Interviewer: The target is the SMC interacting protein from Bacillaceae: MYPKAYIDYLVHFHGDRDYFECHELLEEYWKDHDPGNKNSVWAAFIQLAVGSYHFRRGNIAGSSRTLNKALASFKQRENELARLGLNKNEFLSKLEAFITTVETGRVYQSFVIPIHDPSLKEMCMEACLDKGFDWCKKDYTPSADIIDRHKSRDRSSVIFEREMALKKKHGSKEPSPE

The starting design is a 76-residue minibinder: NDEDEEEERRRLRELIEDGFYLLIDLEMQAGDEADEGGASAEEAEEMARELDELEEELDEAMAELEALDAEEAARQ

Modelled complex:
Amino acid sequence: MYPKAYIDYLVHFHGDRDYFECHELLEEYWKDHDPGNKNSVWAAFIQLAVGSYHFRRGNIAGSSRTLNKALASFKQRENELARLGLNKNEFLSKLEAFITTVETGRVYQSFVIPIHDPSLKEMCMEACLDKGFDWCKKDYTPSADIIDRHKSRDRSSVIFEREMALKKKHGSKEPSPE
Amino acid sequence: NDEDEEEERRRLRELIEDGFYLLIDLEMQAGDEADEGGASAEEAEEMARELDELEEELDEAMAELEALDAEEAARQ
Repeated sequence: MYPKAYIDYLVHFHGDRDYFECHELLEEYWKDHDPGNKNSVWAAFIQLAVGSYHFRRGNIAGSSRTLNKALASFKQRENELARLGLNKNEFLSKLEAFITTVETGRVYQSFVIPIHDPSLKEMCMEACLDKGFDWCKKDYTPSADIIDRHKSRDRSSVIFEREMALKKKHGSKEPSPE
Repeated sequence: NDEDEEEERRRLRELIEDGFYLLIDLEMQAGDEADEGGASAEEAEEMARELDELEEELDEAMAELEALDAEEAARQ
């Protein structure tokens, strides 16, 4: 049985192409079910969505950076890919090709995660239909609201608090030189 | 006391873990200004450098906590 958040991720990834929603769904699941694991397979799927978001918006450097992190993480978690209904070799090969597409400056193309398990694919296609999405529609362009969807965070105050707590607990570290 | 020290380690671990979530959120934000034509290549590079520095700091802090936990477990 597949987690609902994973099914919903696949539905948004291939349906309305809402990569921001993909990020939100799996970040919540990651916090609940694999908390604090930087190398979680869920973080890798989030990074795949983030890289696709940047590719679509023309941020090639950001896309390449994030997708290569995702690829490295997926390679370390290959046995989990099969348990998530994917053919690991096909998925990794297609992701490598997608990264090449990004890095050679080609026109945006959406990535299609190659679902191997027919029951997972059927569940995703049914959920797409229920939400009014077309599964993997060719030449689909979502609304500007979806393409430009983002979450603003005030990173300065959060970073400052973490640095102060880290310094207090582990003693002062000299600032990194620039 | 030992209970207070364990609680502080737990809190610090949670802060570091929240930092990993923040890092991913910031990665999604990093290109928005460049796409609108407002950010220079220099600004985009600085943002990427800041994210790499934050990631390195979080990795180092977590490794230190894990080493401390291993030392404590070995003494028990």

How does it sit?

Designer: Every structure and outcome here is computed, with no experimental support. The binder's first helix lays Tyr21 and Ile24 against target Trp30, and Met28 against target Val50 and Tyr53. Around them, acidic side chains from both helices pair with target lysines and arginines.

Interviewer: What happens with Leu15Trp, Glu17Arg and Glu27Leu together?

Designer: That mutant underperforms the start badly in silico. Originally, binder Glu27 forms salt bridges with target Arg65 and Lys69, Glu17 rests on target Gly36, and Leu15 grazes target Arg162 and Ala165. The mutant cannot be placed reliably. Losing those bridges may matter, but the three substitutions cannot be separated.

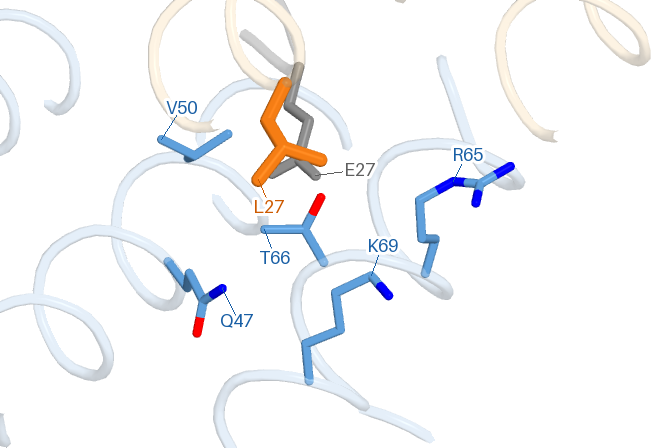
Glu27Leu, with the old side chain gray, the new one orange, and target residues including Arg65 and Lys69 blue. Each close-up shows one of several predicted models, with close polar atoms joined by dashes; the discussion ignores those that don't recur across predictions.

Interviewer: And Glu55Phe?

Designer: It is a far poorer predicted binder than the start. On the second helix, binder Glu55 pairs with target Lys38 and Lys69. Phenylalanine offers those lysines bulk without charge, which probably explains why no dependable binding mode emerges.

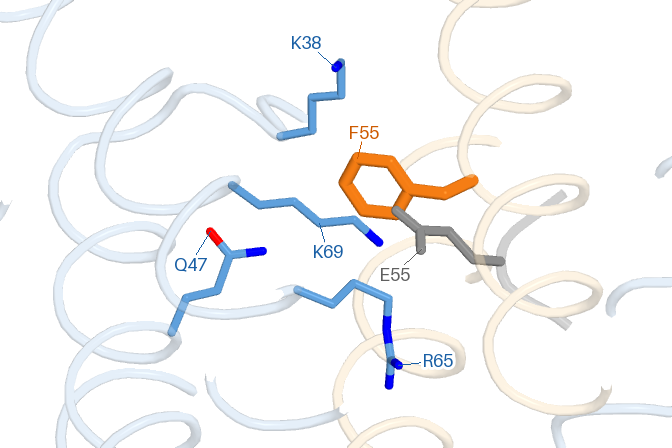
Glu55Phe with target Lys38, Gln47, Arg65 and Lys69.

Interviewer: What about Leu68Lys?

Designer: It outperforms the start in silico and becomes the running best. Neither side chain at this second-helix position holds a lasting contact with the target, so the contacts do not explain the gain.

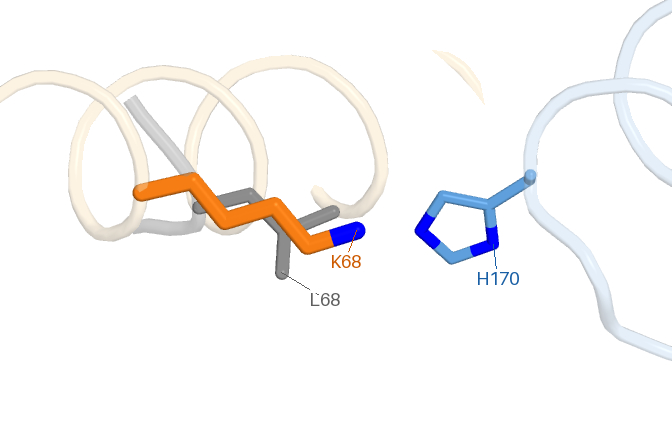
Leu68Lys with target His170.

Interviewer: Suppose Glu8Arg, Glu60Gln and Ala61Val are added?

Designer: The combination is computed to be unfavorable and is dropped. In the running best, none of these binder positions steadily engages the target. Afterward, Gln60 brushes target Lys169 and the binder shifts, but no particular contact accounts for the loss.

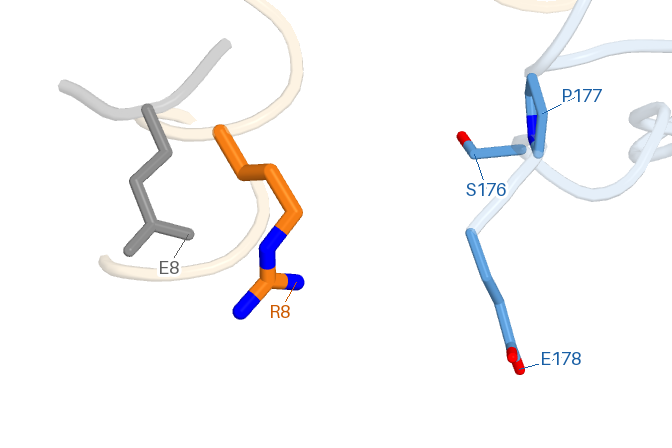
Glu8Arg with target Ser176, Pro177 and Glu178.

Interviewer: How does Leu51Arg fare?

Designer: It is predicted to destabilize the complex severely, so leucine stays. Binder Leu51, on the second helix, just reaches target Arg65, whereas the mutant has no trustworthy placement. Crowding and repulsion between the two arginines are plausible causes.

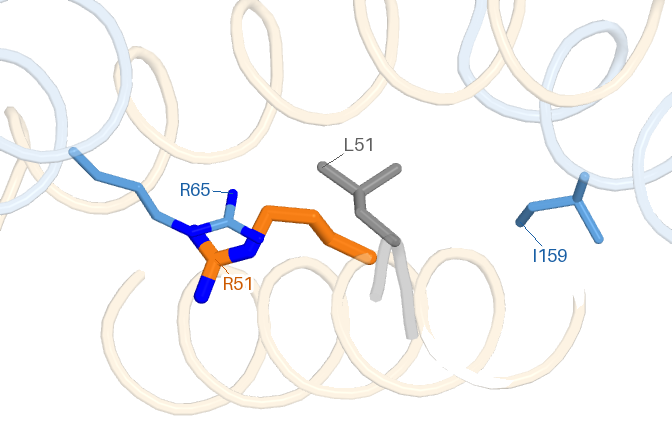
Leu51Arg with target Arg65 and Ile159.

Interviewer: What does Met28Glu do?

Designer: It gives a better predicted binder and is carried forward. Methionine lies against target Phe20, His23, Val50 and Tyr53. Glutamate gives up Phe20, keeps Val50 and Tyr53, hydrogen-bonds to His23 and reaches target His150. The backbone hydrogen bond to target His54 survives. Nearby, binder Asp25 settles against target Lys151 and Arg153, while binder Ile24 leaves target Ala43. With its histidines, this pocket seems to reward a side chain with a polar tip.

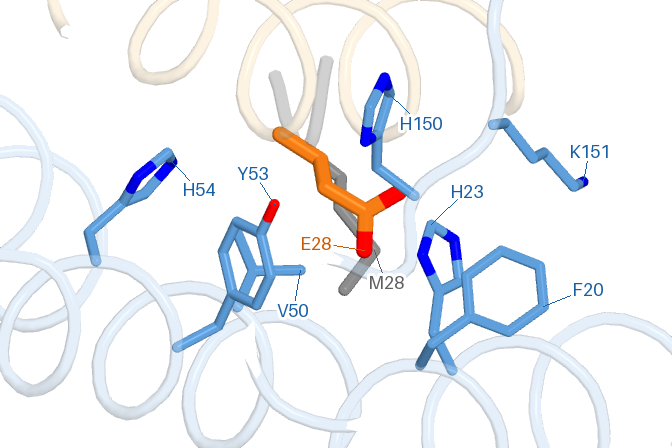
Met28Glu with target Phe20, His23, Val50, Tyr53 and His150.

Interviewer: And Asp25Glu, on the same helix?

Designer: This substitution is computed to be favorable and joins the running best. Aspartate hydrogen-bonds to target His23 and pairs with target Lys151 and Arg153. Of those partners, the longer glutamate keeps only Arg153, and it remains near the like charge of target Glu27. The contacts offer no clear reason for the improvement.

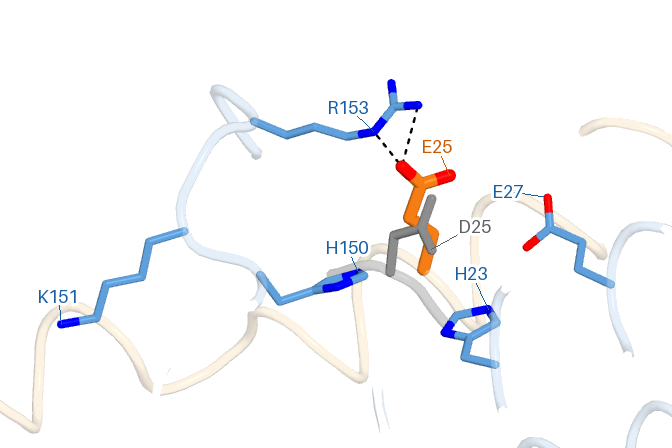
Asp25Glu with target His23, Glu27, Lys151 and Arg153.

Interviewer: What does Leu51Arg do in this background?

Designer: Again it underperforms badly in silico and is discarded. The leucine now lightly touches target Ile159 as well as Arg65, and arginine once more leaves the binder's position uncertain. The repeat suggests that even a marginal contact can mark a place unsuited to a long, positive side chain.

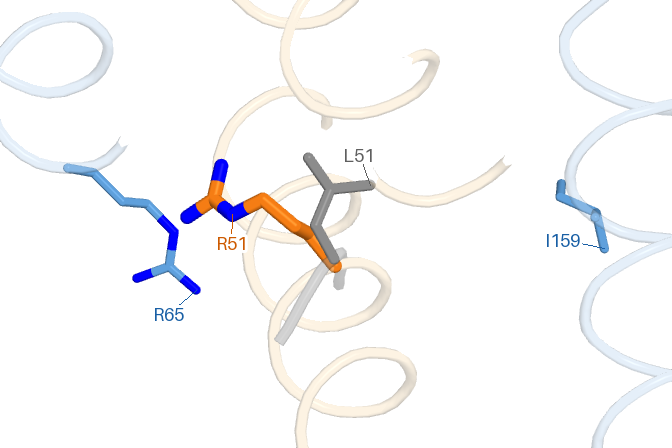
Leu51Arg with target Arg65 and Ile159.

Interviewer: How about Ala48Asn, Asp52Gly and Ala61Lys?

Designer: Together they make a much poorer predicted binder, and the running best stands. Binder Asn48 adds a backbone hydrogen bond with target Arg65, but Gly52 forfeits the salt bridge to that arginine. Lys61 loses alanine's faint contact with target Leu166 and His170. The binder moves, and its first helix loses contacts with target Gln47, Arg155 and Ala165. Glycine could also weaken the second helix, though no substitution is isolated here.

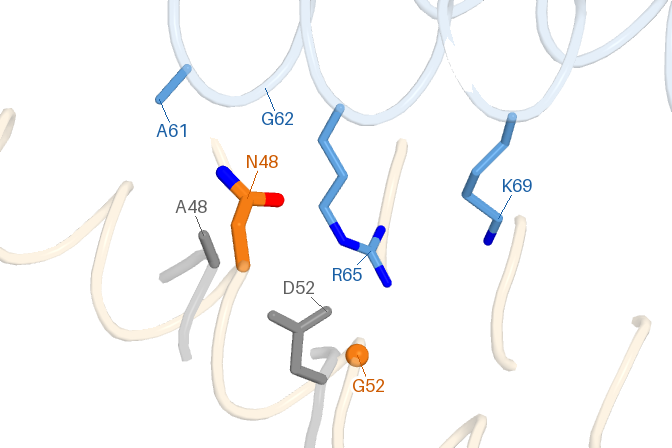
Ala48Asn and Asp52Gly with target Ala61, Gly62, Arg65 and Lys69.

Interviewer: What comes of Glu27Asp in the binder?

Designer: It is predicted to destabilize the complex and is not kept. Aspartate preserves the salt bridge to target Arg65 and the backbone hydrogen bond to target His54. However, it no longer lies along Arg65 or hydrogen-bonds to target Thr66, and binder Glu50 loses its bridge to target Arg155. Reach appears to matter here as well as charge.

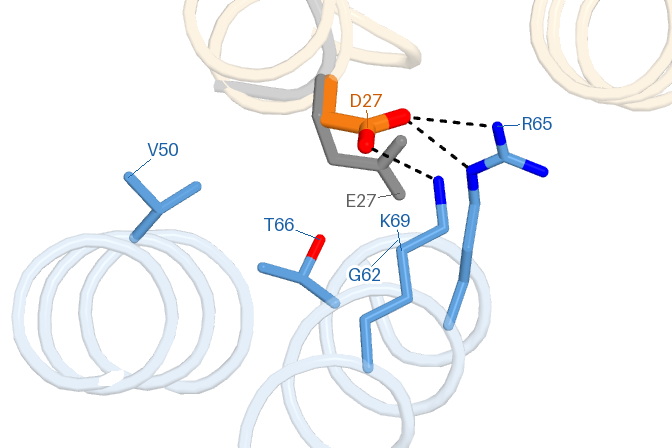
Glu27Asp with target Val50, Arg65, Thr66 and Lys69.

Interviewer: And Leu26Trp, Glu27Ser and Met47Phe?

Designer: This mutant underperforms the running best in silico and is set aside. Binder Ser27 retains only the backbone bond to target His54. Trp26 exchanges target Arg155 and Ile159 for Glu161, while Phe47 moves from target Arg155 to Val158. Binder Asp52 gains a bridge to target Lys69, but binder Glu50 and Leu15 lose contacts. Shortening position 27 fits the aspartate result, although the aromatics may contribute too.

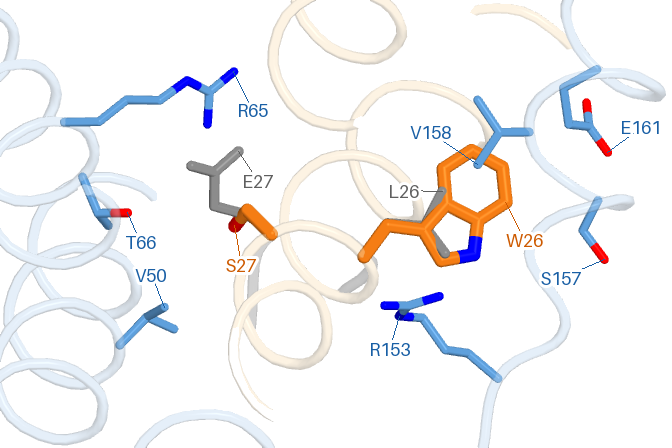
Leu26Trp and Glu27Ser with target Arg65, Thr66, Val158 and Glu161.

Interviewer: What about Met47Val, Ala48Tyr and Met62Gln?

Designer: They are predicted to stabilize the complex, and all three enter the running best. Binder Ala48 simply rests on target Arg65. Tyrosine keeps that contact, lies against target Gly62, and hydrogen-bonds to both its backbone and target Asn59. Val47 maintains methionine's contact with target Arg155, and Gln62 newly skims target Gly36. Tyrosine's ring and hydroxyl make an appealing explanation, but the gain belongs to the group.

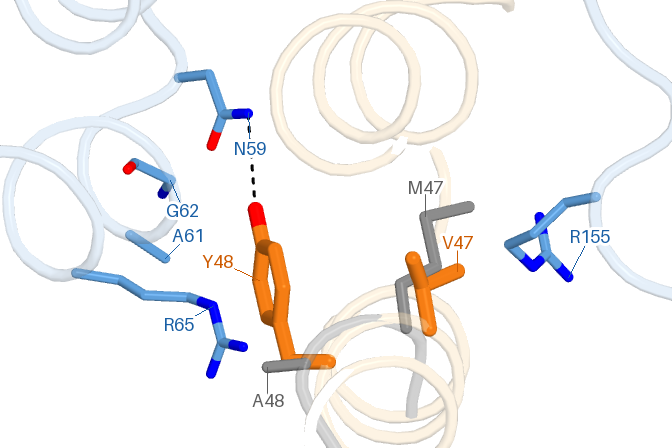
Ala48Tyr and Met47Val with target Asn59, Gly62, Arg65 and Arg155.

Interviewer: How does Asp35Met compare?

Designer: It is computed to be about neutral, so aspartate stays. This first-helix position trades a salt bridge with target Arg57 for contact with target Asn59, and the two may roughly balance.

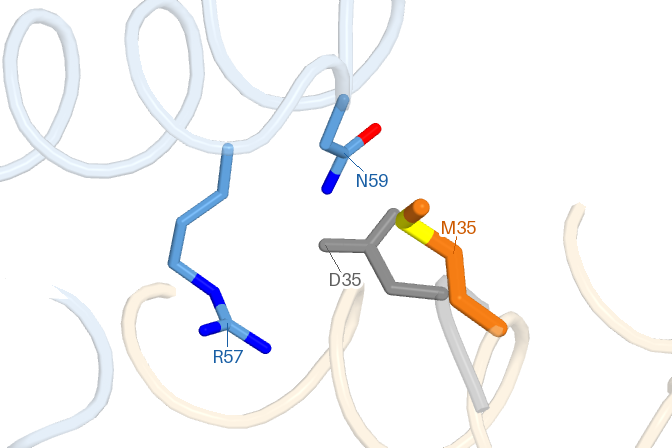
Asp35Met with target Arg57 and Asn59.

Interviewer: And Glu55Asp?

Designer: It is computed to be strongly unfavorable and is rejected. Aspartate still pairs with target Lys38 and Lys69, but the binder sits differently. Binder Phe20 leaves target Lys38, Leu15 moves from target Arg162 and Ala165 to Lys169, and Arg13 meets target Pro35 and Gly36. Perhaps the shorter side chain keeps its bridges only by pulling the binder out of position.

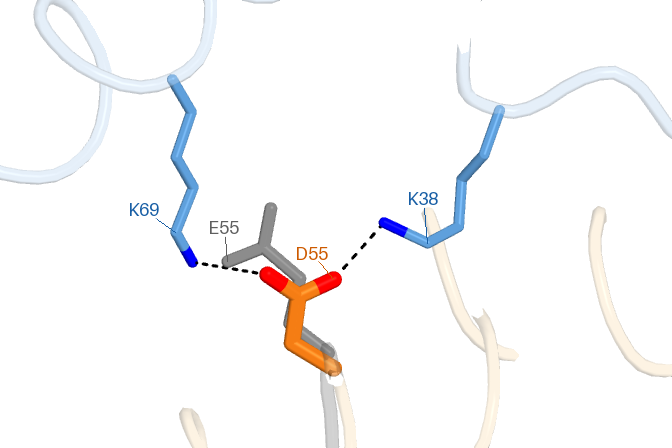
Glu55Asp with target Lys38 and Lys69, the old binder overlaid on the new pose.

Interviewer: What happens with Asp32Leu?

Designer: It performs about level with the running best in silico and is not adopted. Binder Asp32 hydrogen-bonds to target Tyr53 and His150 and pairs with target Arg57. Leucine nestles against the same residues, while binder Leu26 and Glu64 gain packing with target Val158 and His170, respectively. Packing apparently compensates for the lost polar bonds.

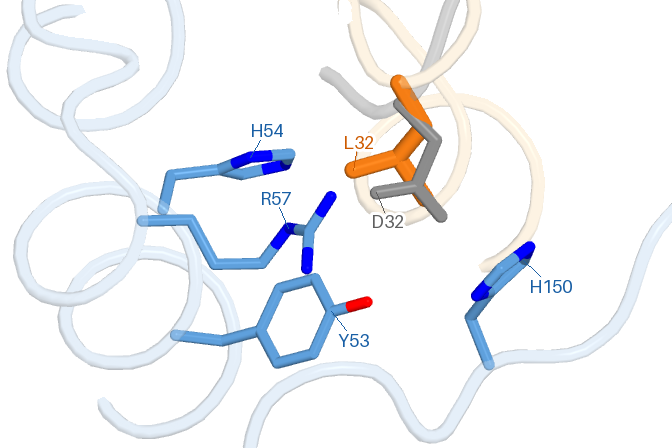
Asp32Leu with target Tyr53, His54, Arg57 and His150.

Interviewer: Which design comes out best overall?

Designer: The one carrying Asp25Glu, Met28Glu, Met47Val, Ala48Tyr, Met62Gln and Leu68Lys. It is a far better predicted binder than the start, with a confidently modelled interface.

Its sequence is: NDEDEEEERRRLRELIEDGFYLLIELEEQAGDEADEGGASAEEAEEVYRELDELEEELDEAQAELEAKDAEEAARQ

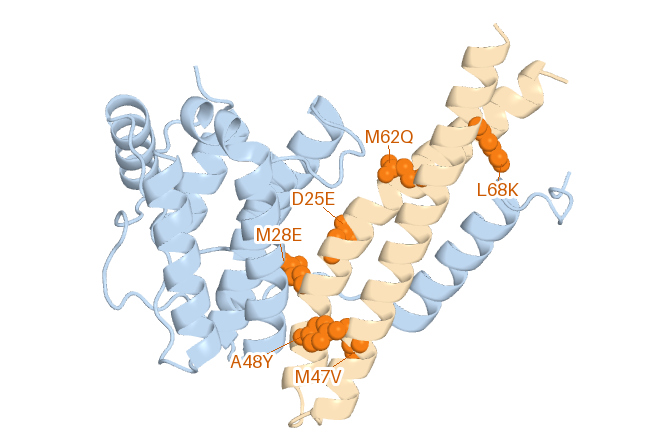
The final complex, with the target pale blue, the binder pale orange, and side chains that differ from the start as orange spheres.

Interviewer: So what does this target want from a binder?

Designer: The predictions favor acidic side chains of suitable length around a hydrophobic contact, where binder Tyr21 and Ile24 meet target Trp30. Glutamate is preferred over aspartate at binder position 55, facing target Lys38 and Lys69, at 27, facing target Arg65 and Thr66, and at 25, which pairs with target Lys151 and Arg153 in the final model. It is also favored over methionine at 28, beside target His23.

Binder Tyr48 and Asp52 appear to suit the surface around target Arg65, though the evidence comes from grouped substitutions. Binder positions 32 and 35 are more permissive, each tolerating the hydrophobic replacement tried. The predictions argue against arginine at binder position 51, and against shortening the glutamates at 27 and 55 or removing their charge.